The target is a phosphopantetheine-binding protein from Streptomyces, and the sequence shown may be a single domain of it.

Target sequence: MELRSRPVPGGSPDARSRAPRTATERALAAIWAEVLGSAQEDRERDFFGAGGDSLLVTRVVLRARKTWDIGLTVQVVLDHPVLKDLAEQIDLMVRSAQAPAQP

Starting nanobody, the first parent: QVKLQQSGGGLVQPGGSLRLSCAASESISIIDAIGWYRQAPGNQRELVATIYGKVLKKYADSVKGRFTISRDNAKNTVYLQMNNLEPGDTAVYYCNLEKYRFGGYDKEYWGQGTQVTVSS

Residues are numbered sequentially along each chain. Every structure and every outcome described here is computed by a structure prediction model; none has been measured in an assay.

### Y52N, G53P, N96G, F102H

This mutant carries four mutations. In the parent, Tyr52 in CDR2 packs against target residues Ala23, Arg26 and Ala27, while its neighbour Gly53 only grazes Thr67 and Trp68. In CDR3, Asn96 hydrogen-bonds to target Arg6 and Phe102 lightly meets Arg95.

The quadruple mutant is scored against the parent, and its predicted binding is judged far worse. The parent stays. The model finds no reliable placement for the mutant, so there are no new contacts to read. Asparagine offers much less surface than tyrosine at position 52, which may contribute, but the four mutations cannot be separated.

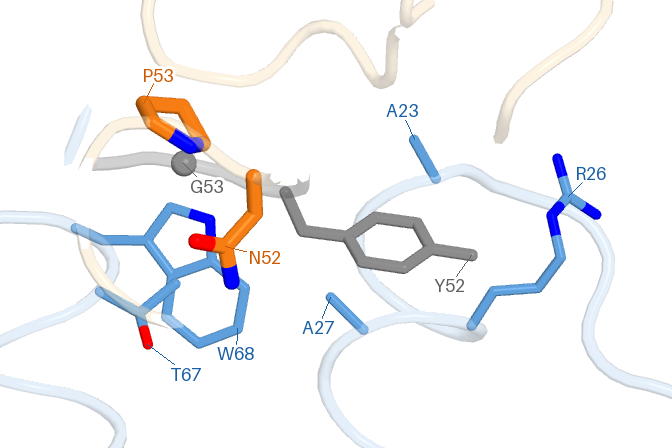
Close-up of Y52N and G53P laid onto the earlier design's pose, with the old side chains gray, the new ones orange, and target residues Ala23, Arg26, Ala27, Thr67 and Trp68 blue. Each close-up shows one of several predicted models, with close polar atoms joined by dashes; a bond that most other predictions lack is treated as absent in the text.

### Y100K

Tyr100 sits in CDR3 and packs against target Asp91. The mutation replaces its aromatic ring with a long, positively charged chain.

Y100K on the target: a probable improvement, and a large one. This mutant becomes the parent. Lys100 still packs on Asp91 and now forms a salt bridge with it, and the binder's Phe102 comes to pack on Asp91 too. In exchange, the binder's Asp106 loses its packing on target Thr22 and its hydrogen bond to the backbone of Ala23. The likely reason for the gain is charge: lysine is positive and Asp91 negative.

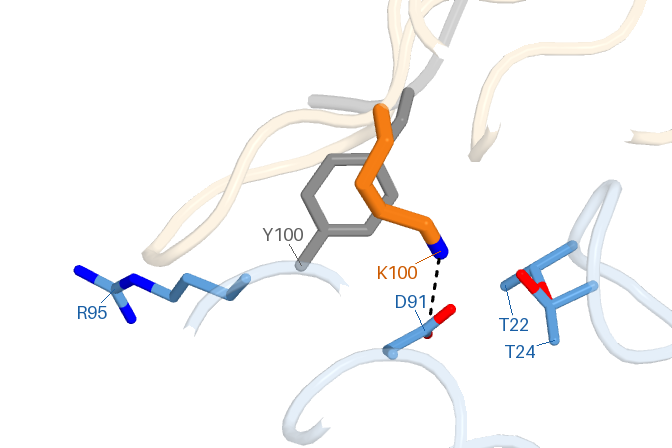
Close-up of Y100K with target residues Thr22, Thr24, Asp91 and Arg95.

### L56V

Leu56, in CDR2, packs against target Ala27, Ile31 and Thr67. Valine is also hydrophobic, but shorter.

The model suggests that L56V strongly hinders recognition of the target, and the parent is retained. No trustworthy pose emerges for the mutant, so its contacts are unknown. Since the hydrophobic character is kept, the lost length is the likelier culprit: valine may not fill the space that leucine does.

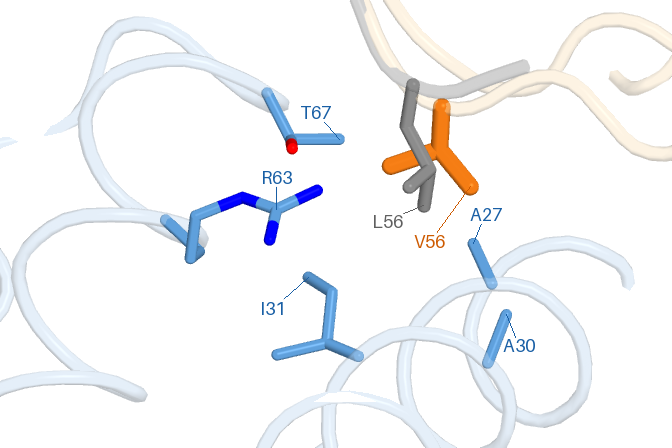
Close-up of L56V with target residues Ala27, Ala30, Ile31, Arg63 and Thr67.

### I31L

Ile31, in CDR1, packs against target Trp68, Asp91 and Val94. Leucine has the same number of carbons, branched at a different point.

If the binder is given I31L, it will likely bind the target worse, so the parent is unchanged. Leu31 keeps Asp91 and Val94 but leaves Trp68. Nearby, Ile30 gains packing on Val94, while Ser29 loses a hydrogen bond to Gln98, Tyr37 its packing on Arg6, and Tyr52 its packing on Arg26. Size and polarity barely change, so the difference in shape, with the contacts it costs, is the plausible cause.

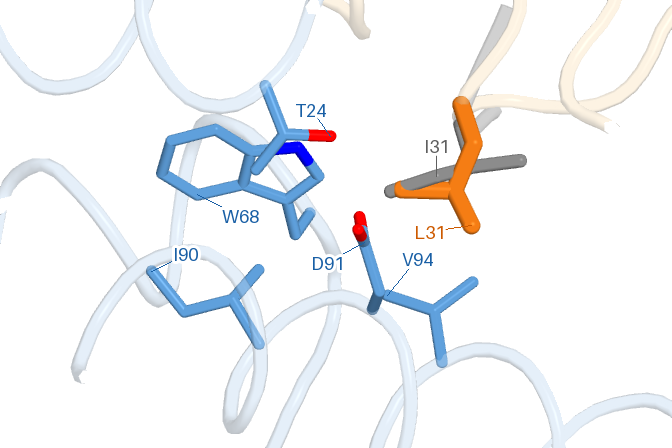
Close-up of I31L with target residues Thr24, Trp68, Ile90, Asp91 and Val94.

### I30P

Ile30, next door in CDR1, packs against target Trp68 and Asp69. Proline brings a ring that stiffens the chain.

Against the target, the I30P form is predicted to perform worse than the parent, which therefore stands. Pro30 packs on Trp68 and Val94, and its backbone hydrogen-bonds to Trp68. Asp106 recovers its contacts with Thr22 and the backbone of Ala23. However, Phe102 no longer packs on Asp91 or Arg95, and Glu108 no longer packs on Arg6. The losses in CDR3 may outweigh the local gains.

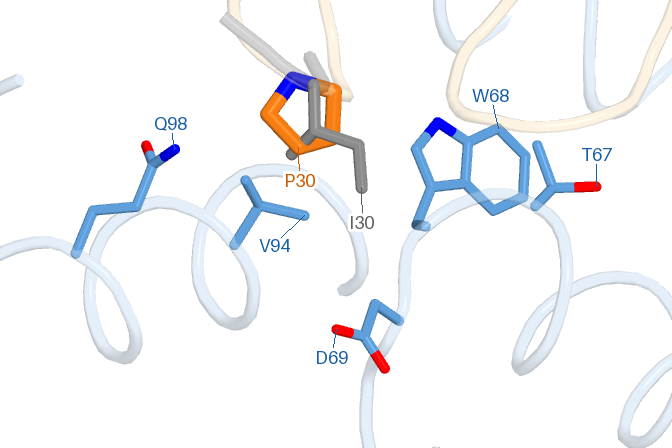
Close-up of I30P with target residues Thr67, Trp68, Asp69, Val94 and Gln98.

### S29P, I31T, Y52M, F102M

Four mutations come together again. In the parent, Ser29 hydrogen-bonds to target Gln98; Ile31 packs on Trp68, Asp91 and Val94; Tyr52 on Ala23, Arg26 and Ala27; and Phe102 on Asp91 and Arg95.

The binder bearing these mutations is predicted to underperform the parent by a wide margin, and the parent is kept. The model cannot place it with confidence. Threonine is more polar than isoleucine, and so less suited to a hydrophobic contact, but no single mutation can be blamed.

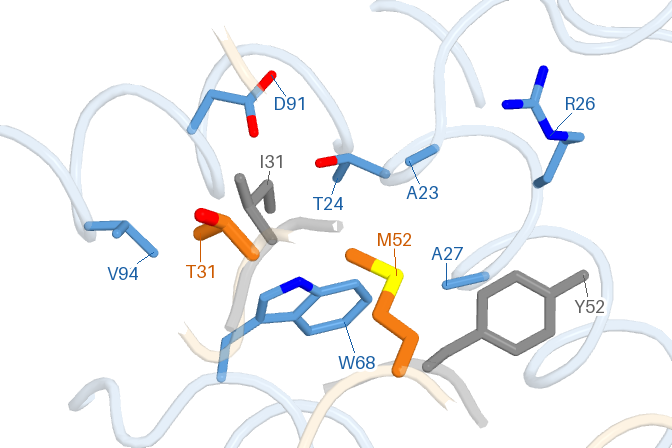
Close-up of Y52M and I31T with target residues Ala23, Thr24, Arg26, Ala27, Trp68, Asp91 and Val94.

### G53H

Gly53 has no side chain and comes only lightly against target Thr67 and Trp68. Histidine adds an aromatic ring at this point in CDR2.

The G53H mutant is scored against the parent, and its predicted binding is judged far worse. The parent remains. No dependable pose is available to show where the ring goes. The simplest inference is one of size: a bulky side chain may not fit where glycine lies so near the target.

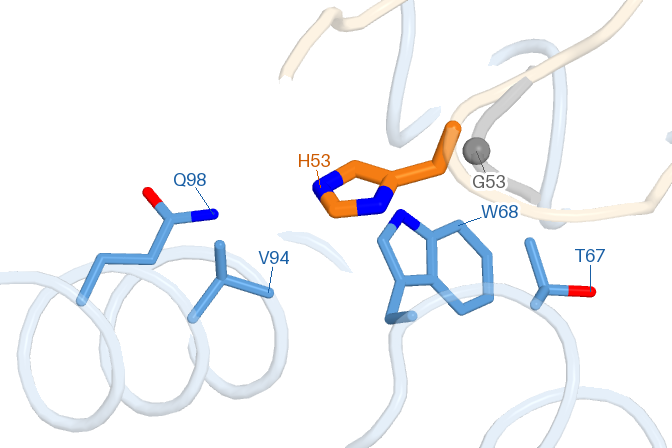
Close-up of G53H with target residues Thr67, Trp68, Val94 and Gln98.

### Y52V

Here the tyrosine at position 52 is changed alone. It packs on target Ala23, Arg26 and Ala27, and valine replaces its ring with a small hydrophobic group.

Y52V on the target: a probable impairment, and a severe one. The parent carries on. Val52 keeps Ala27 and picks up Trp68, but loses Ala23 and Arg26; Tyr37 also stops packing on Arg6. Valine is probably too small to cover the surface that tyrosine covers.

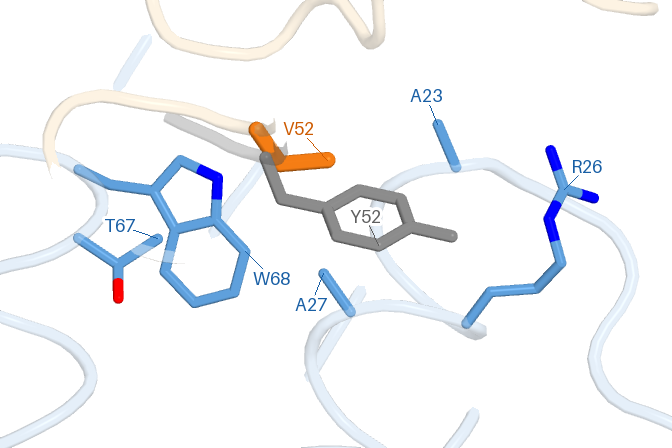
Close-up of Y52V with target residues Ala23, Arg26, Ala27, Thr67 and Trp68.

### G53S

Gly53, which grazes target Thr67 and Trp68, now receives one of the smallest side chains available.

The model suggests that G53S greatly hinders recognition of the target, so the parent is not replaced. Ser53 touches the same two residues just as lightly, but the whole binder shifts. Val55 moves its packing from Lys66 to Thr67, Ile30 loses Asp69, and Tyr37 loses Arg6. Even a small added group may be enough to disturb the fit here.

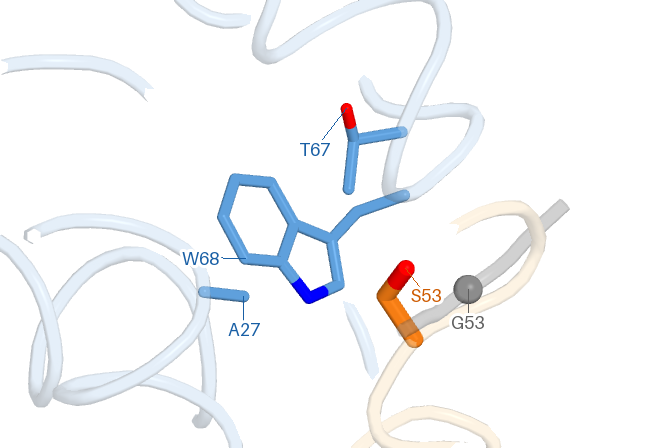
Close-up of G53S with target residues Ala27, Thr67 and Trp68.

### S29G, Y52H, L56A, N96W

In the parent, Ser29 hydrogen-bonds to target Gln98 and Asn96 to Arg6. Tyr52 packs on Ala23, Arg26 and Ala27, and Leu56 on Ala27, Ile31 and Thr67. All four are mutated at once.

If the binder is given these four mutations, it will likely bind the target much worse. The parent holds its place. The prediction yields no firm pose. Alanine removes most of the leucine side chain at position 56, a plausible contributor, though the set does not isolate it.

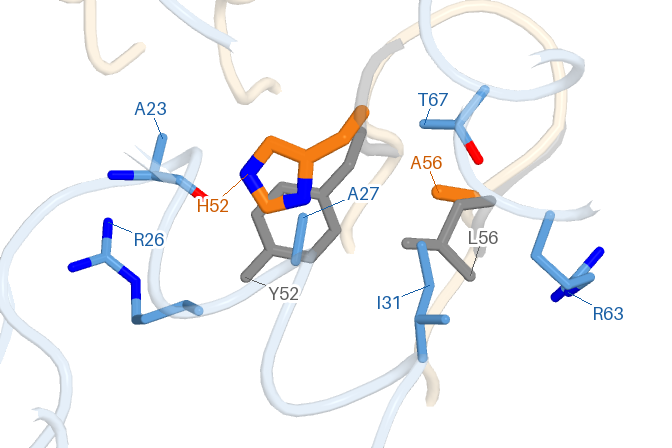
Close-up of Y52H and L56A laid onto the earlier design's pose, with target residues Ala23, Arg26, Ala27, Ile31, Arg63 and Thr67.

### I30F, I31A, A33G, D106Q

Three mutations fall in CDR1 and one in CDR3. Ile30 packs on target Trp68 and Asp69; Ile31 on Trp68, Asp91 and Val94. Ala33 lies lightly against Ala23, and Asp106 against Thr22 and Ala23.

Against the target, this form is predicted to perform far worse than the parent, which is carried forward. The pose shifts. Phe30 keeps both packing contacts and adds backbone hydrogen bonds to Trp68 and Gln98, and Gln106 packs on Thr22. Ala31, however, reaches only Val94, Phe102 loses Asp91, and Glu108 loses Arg6. The small alanine may leave a gap at position 31, but the mutations remain entangled.

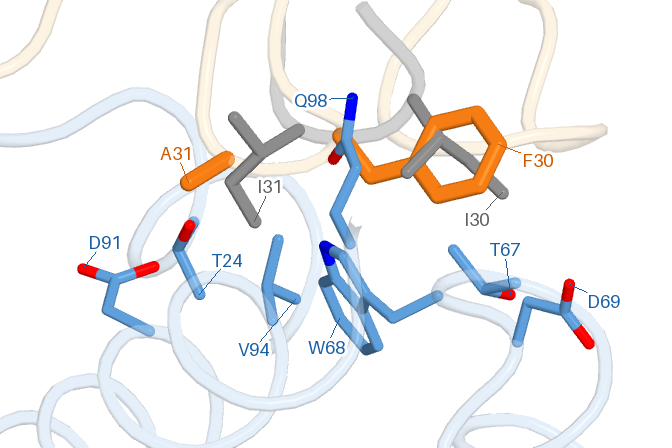
Close-up of I30F and I31A with target residues Thr24, Thr67, Trp68, Asp69, Asp91, Val94 and Gln98.

### I31E

Ile31 is changed alone, from a hydrophobic residue to a negatively charged one. It packs on target Trp68, Asp91 and Val94.

The binder bearing I31E is predicted to underperform the parent by a large margin; the parent persists. Glu31 still packs on Val94 but sits close to Asp91, which carries the same charge. Asp106 regains Thr22 and the backbone of Ala23, while Ser29 loses Gln98 and Phe102 loses both Asp91 and Arg95. Repulsion between the two acids is the likely problem.

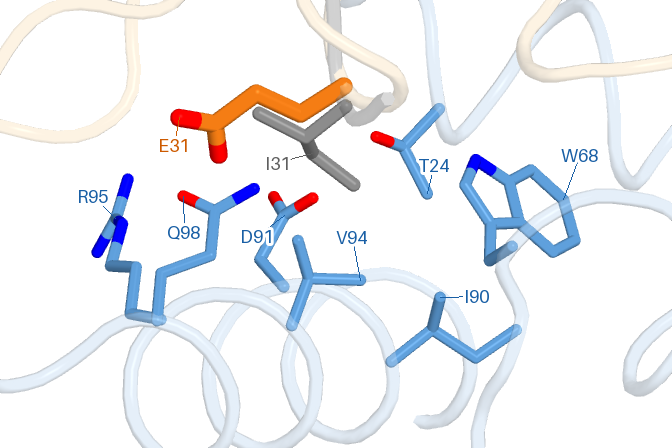
Close-up of I31E with target residues Thr24, Trp68, Ile90, Asp91, Val94, Arg95 and Gln98.

### I31R

The same isoleucine, with the same contacts to target Trp68, Asp91 and Val94, now gives way to a long, positively charged arginine.

The I31R mutant is scored against the parent, and its predicted binding is judged far worse. The parent stays in place. No credible pose accompanies the result. Arginine's charge is opposite to that of Asp91, yet this does not rescue it; a charged chain is probably a poor substitute for a hydrophobic one beside Trp68 and Val94.

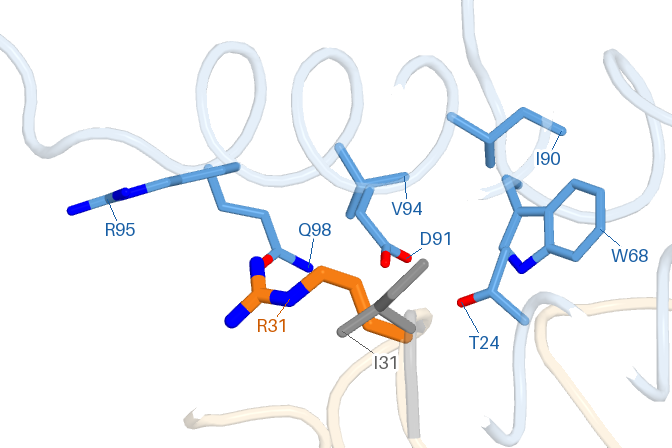
Close-up of I31R laid onto the earlier design's pose, with target residues Thr24, Trp68, Ile90, Asp91, Val94, Arg95 and Gln98.

### D106L

Asp106, in CDR3, has only light contact with target Thr22 and Ala23 in the parent. Leucine exchanges its charge for a hydrophobic chain.

D106L on the target: a probable impairment, again a large one. The parent is untouched. The mutant has no well-defined pose, and the parent's slight contacts do not by themselves explain so large a drop. One possibility is that a polar side chain is needed here, since in some of the poses above Asp106 hydrogen-bonds to the backbone of Ala23, which leucine's side chain cannot do.

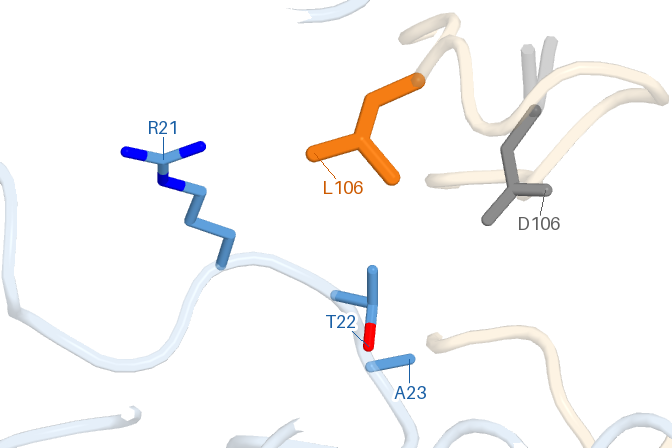
Close-up of D106L with target residues Arg21, Thr22 and Ala23.

### K54V

Lys54, in CDR2, packs on target Asp69 and forms a salt bridge with it. Its backbone also hydrogen-bonds with the backbone of Thr67.

The model suggests that K54V hinders recognition of the target, and the parent is kept. Val54 preserves the backbone hydrogen bond but loses Asp69 altogether, and Glu108 stops packing on Arg6. The missing positive charge opposite Asp69 is the likely reason.

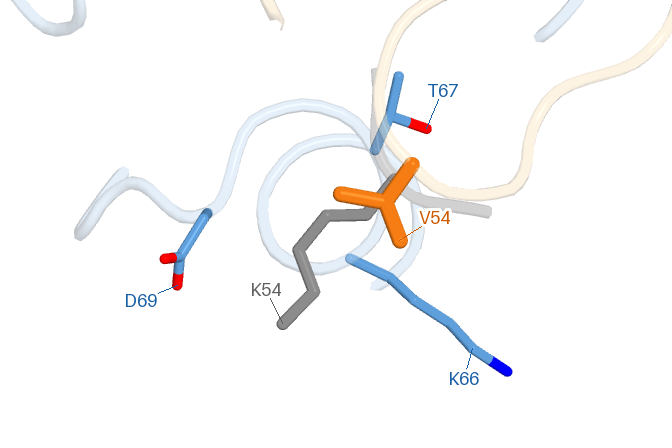
Close-up of K54V with target residues Lys66, Thr67 and Asp69.

### L56A

Leu56 is trimmed to alanine, this time alone. It packs on target Ala27, Ile31 and Thr67.

If the binder is given L56A, it will likely bind the target much worse, so the parent does not change. The pose is again too uncertain to interpret. As with valine, the probable fault is a side chain too short to fill leucine's place.

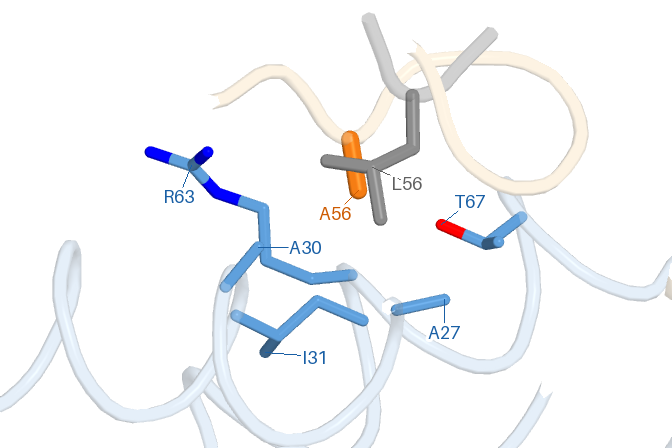
Close-up of L56A with target residues Ala27, Ala30, Ile31, Arg63 and Thr67.

### K58I

Lys58, at the far end of CDR2, makes no steady contact with the target. Isoleucine replaces its charged chain with a hydrophobic one.

Against the target, the K58I form is predicted to perform better than the parent, and it becomes the new parent. Ile58 packs on target Ala30. Leu56 gives up Thr67 and Glu108 gives up Arg6, so the change is not free of cost. A hydrophobic side chain probably suits the small, hydrophobic Ala30 better than lysine does.

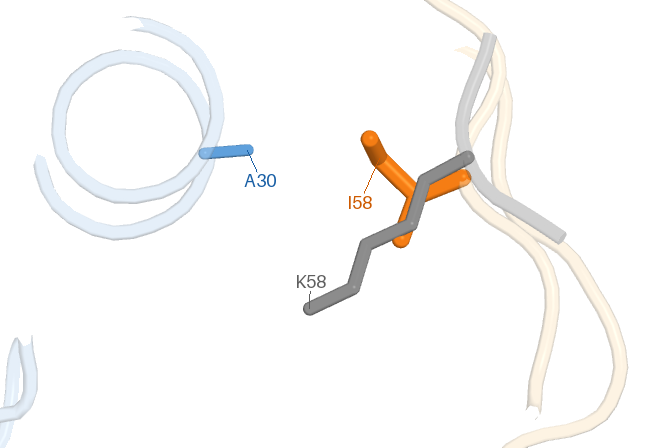
Close-up of K58I with target residue Ala30.

### I31L, E98L, K100H, Y105E

In the parent, Ile31 packs on target Trp68, Asp91 and Val94. Glu98 packs on Ala23 and forms a salt bridge with Arg26, Lys100 packs on Asp91 and forms a salt bridge with it, and Tyr105 has no steady contact.

The binder bearing these four mutations is predicted to outperform the parent, and it replaces it. The pose shifts. Leu31 packs on Asp91 and Val94, Leu98 on Ala23 and Arg26, and His100 on Asp91; Glu105 stays without steady contact. Both salt bridges are gone, as are Ser29's bond to Gln98 and Ile30's packing on Asp69. Leu56 regains Thr67, and Asp106 regains Thr22 and the backbone of Ala23. Those recovered contacts may help, but the gain belongs to the set, not to any one mutation.

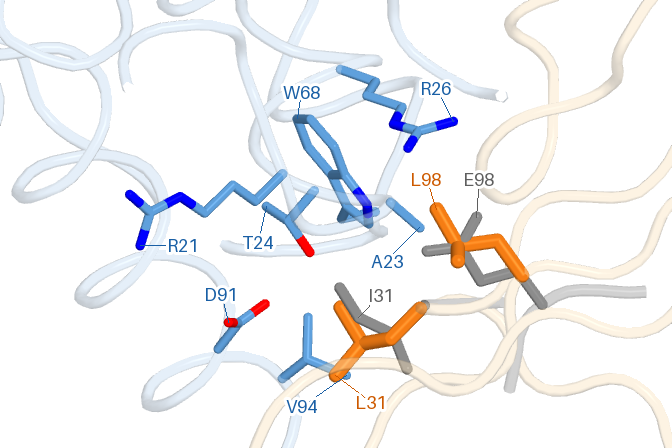
Close-up of I31L and E98L with target residues Arg21, Ala23, Thr24, Arg26, Trp68, Asp91 and Val94.

### What this target wants from a binder

This last mutant is the best design overall, predicted to bind far better than the starting nanobody.

Final design: QVKLQQSGGGLVQPGGSLRLSCAASESISILDAIGWYRQAPGNQRELVATIYGKVLKIYADSVKGRFTISRDNAKNTVYLQMNNLEPGDTAVYYCNLLKHRFGGEDKEYWGQGTQVTVSS

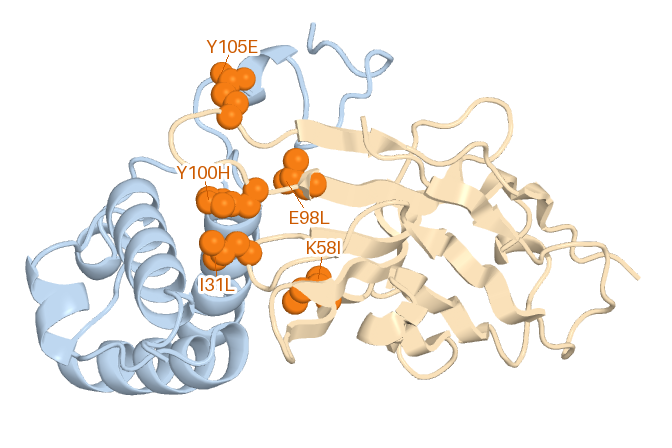
The whole final complex, with the target pale blue, the binder pale orange, and the side chains that differ from the start shown as orange spheres.

The predictions favor a mostly hydrophobic interface, pinned by a few polar contacts. CDR2 carries much of it. Position 52 favors tyrosine over Ala23, Arg26 and Ala27: valine alone fares far worse, and asparagine, methionine and histidine appear only in losing sets. Position 56 favors the full length of leucine, since both valine and alanine fail badly in prediction. Position 58 favors isoleucine over lysine, against Ala30. Position 54 favors lysine, facing Asp69. Position 53 is best left as glycine; even serine is costly.

In CDR1, position 31 wants a sizeable hydrophobic side chain near Val94, and glutamate and arginine are both to be avoided. Isoleucine beats leucine when changed alone, yet leucine sits in the best design, so the choice seems to depend on its surroundings. Position 30 favors isoleucine over proline.

In CDR3, position 100 meets Asp91. Lysine is strongly preferred to tyrosine there, but histidine is accepted within the final set, so the salt bridge is not indispensable. Leucine at position 98 is likewise supported only as part of that set. Position 106 favors aspartate over leucine, near Thr22 and Ala23. Phe102 packs on Asp91 and Arg95 in the final design, but its replacements were tried only in combination, so its own importance remains open.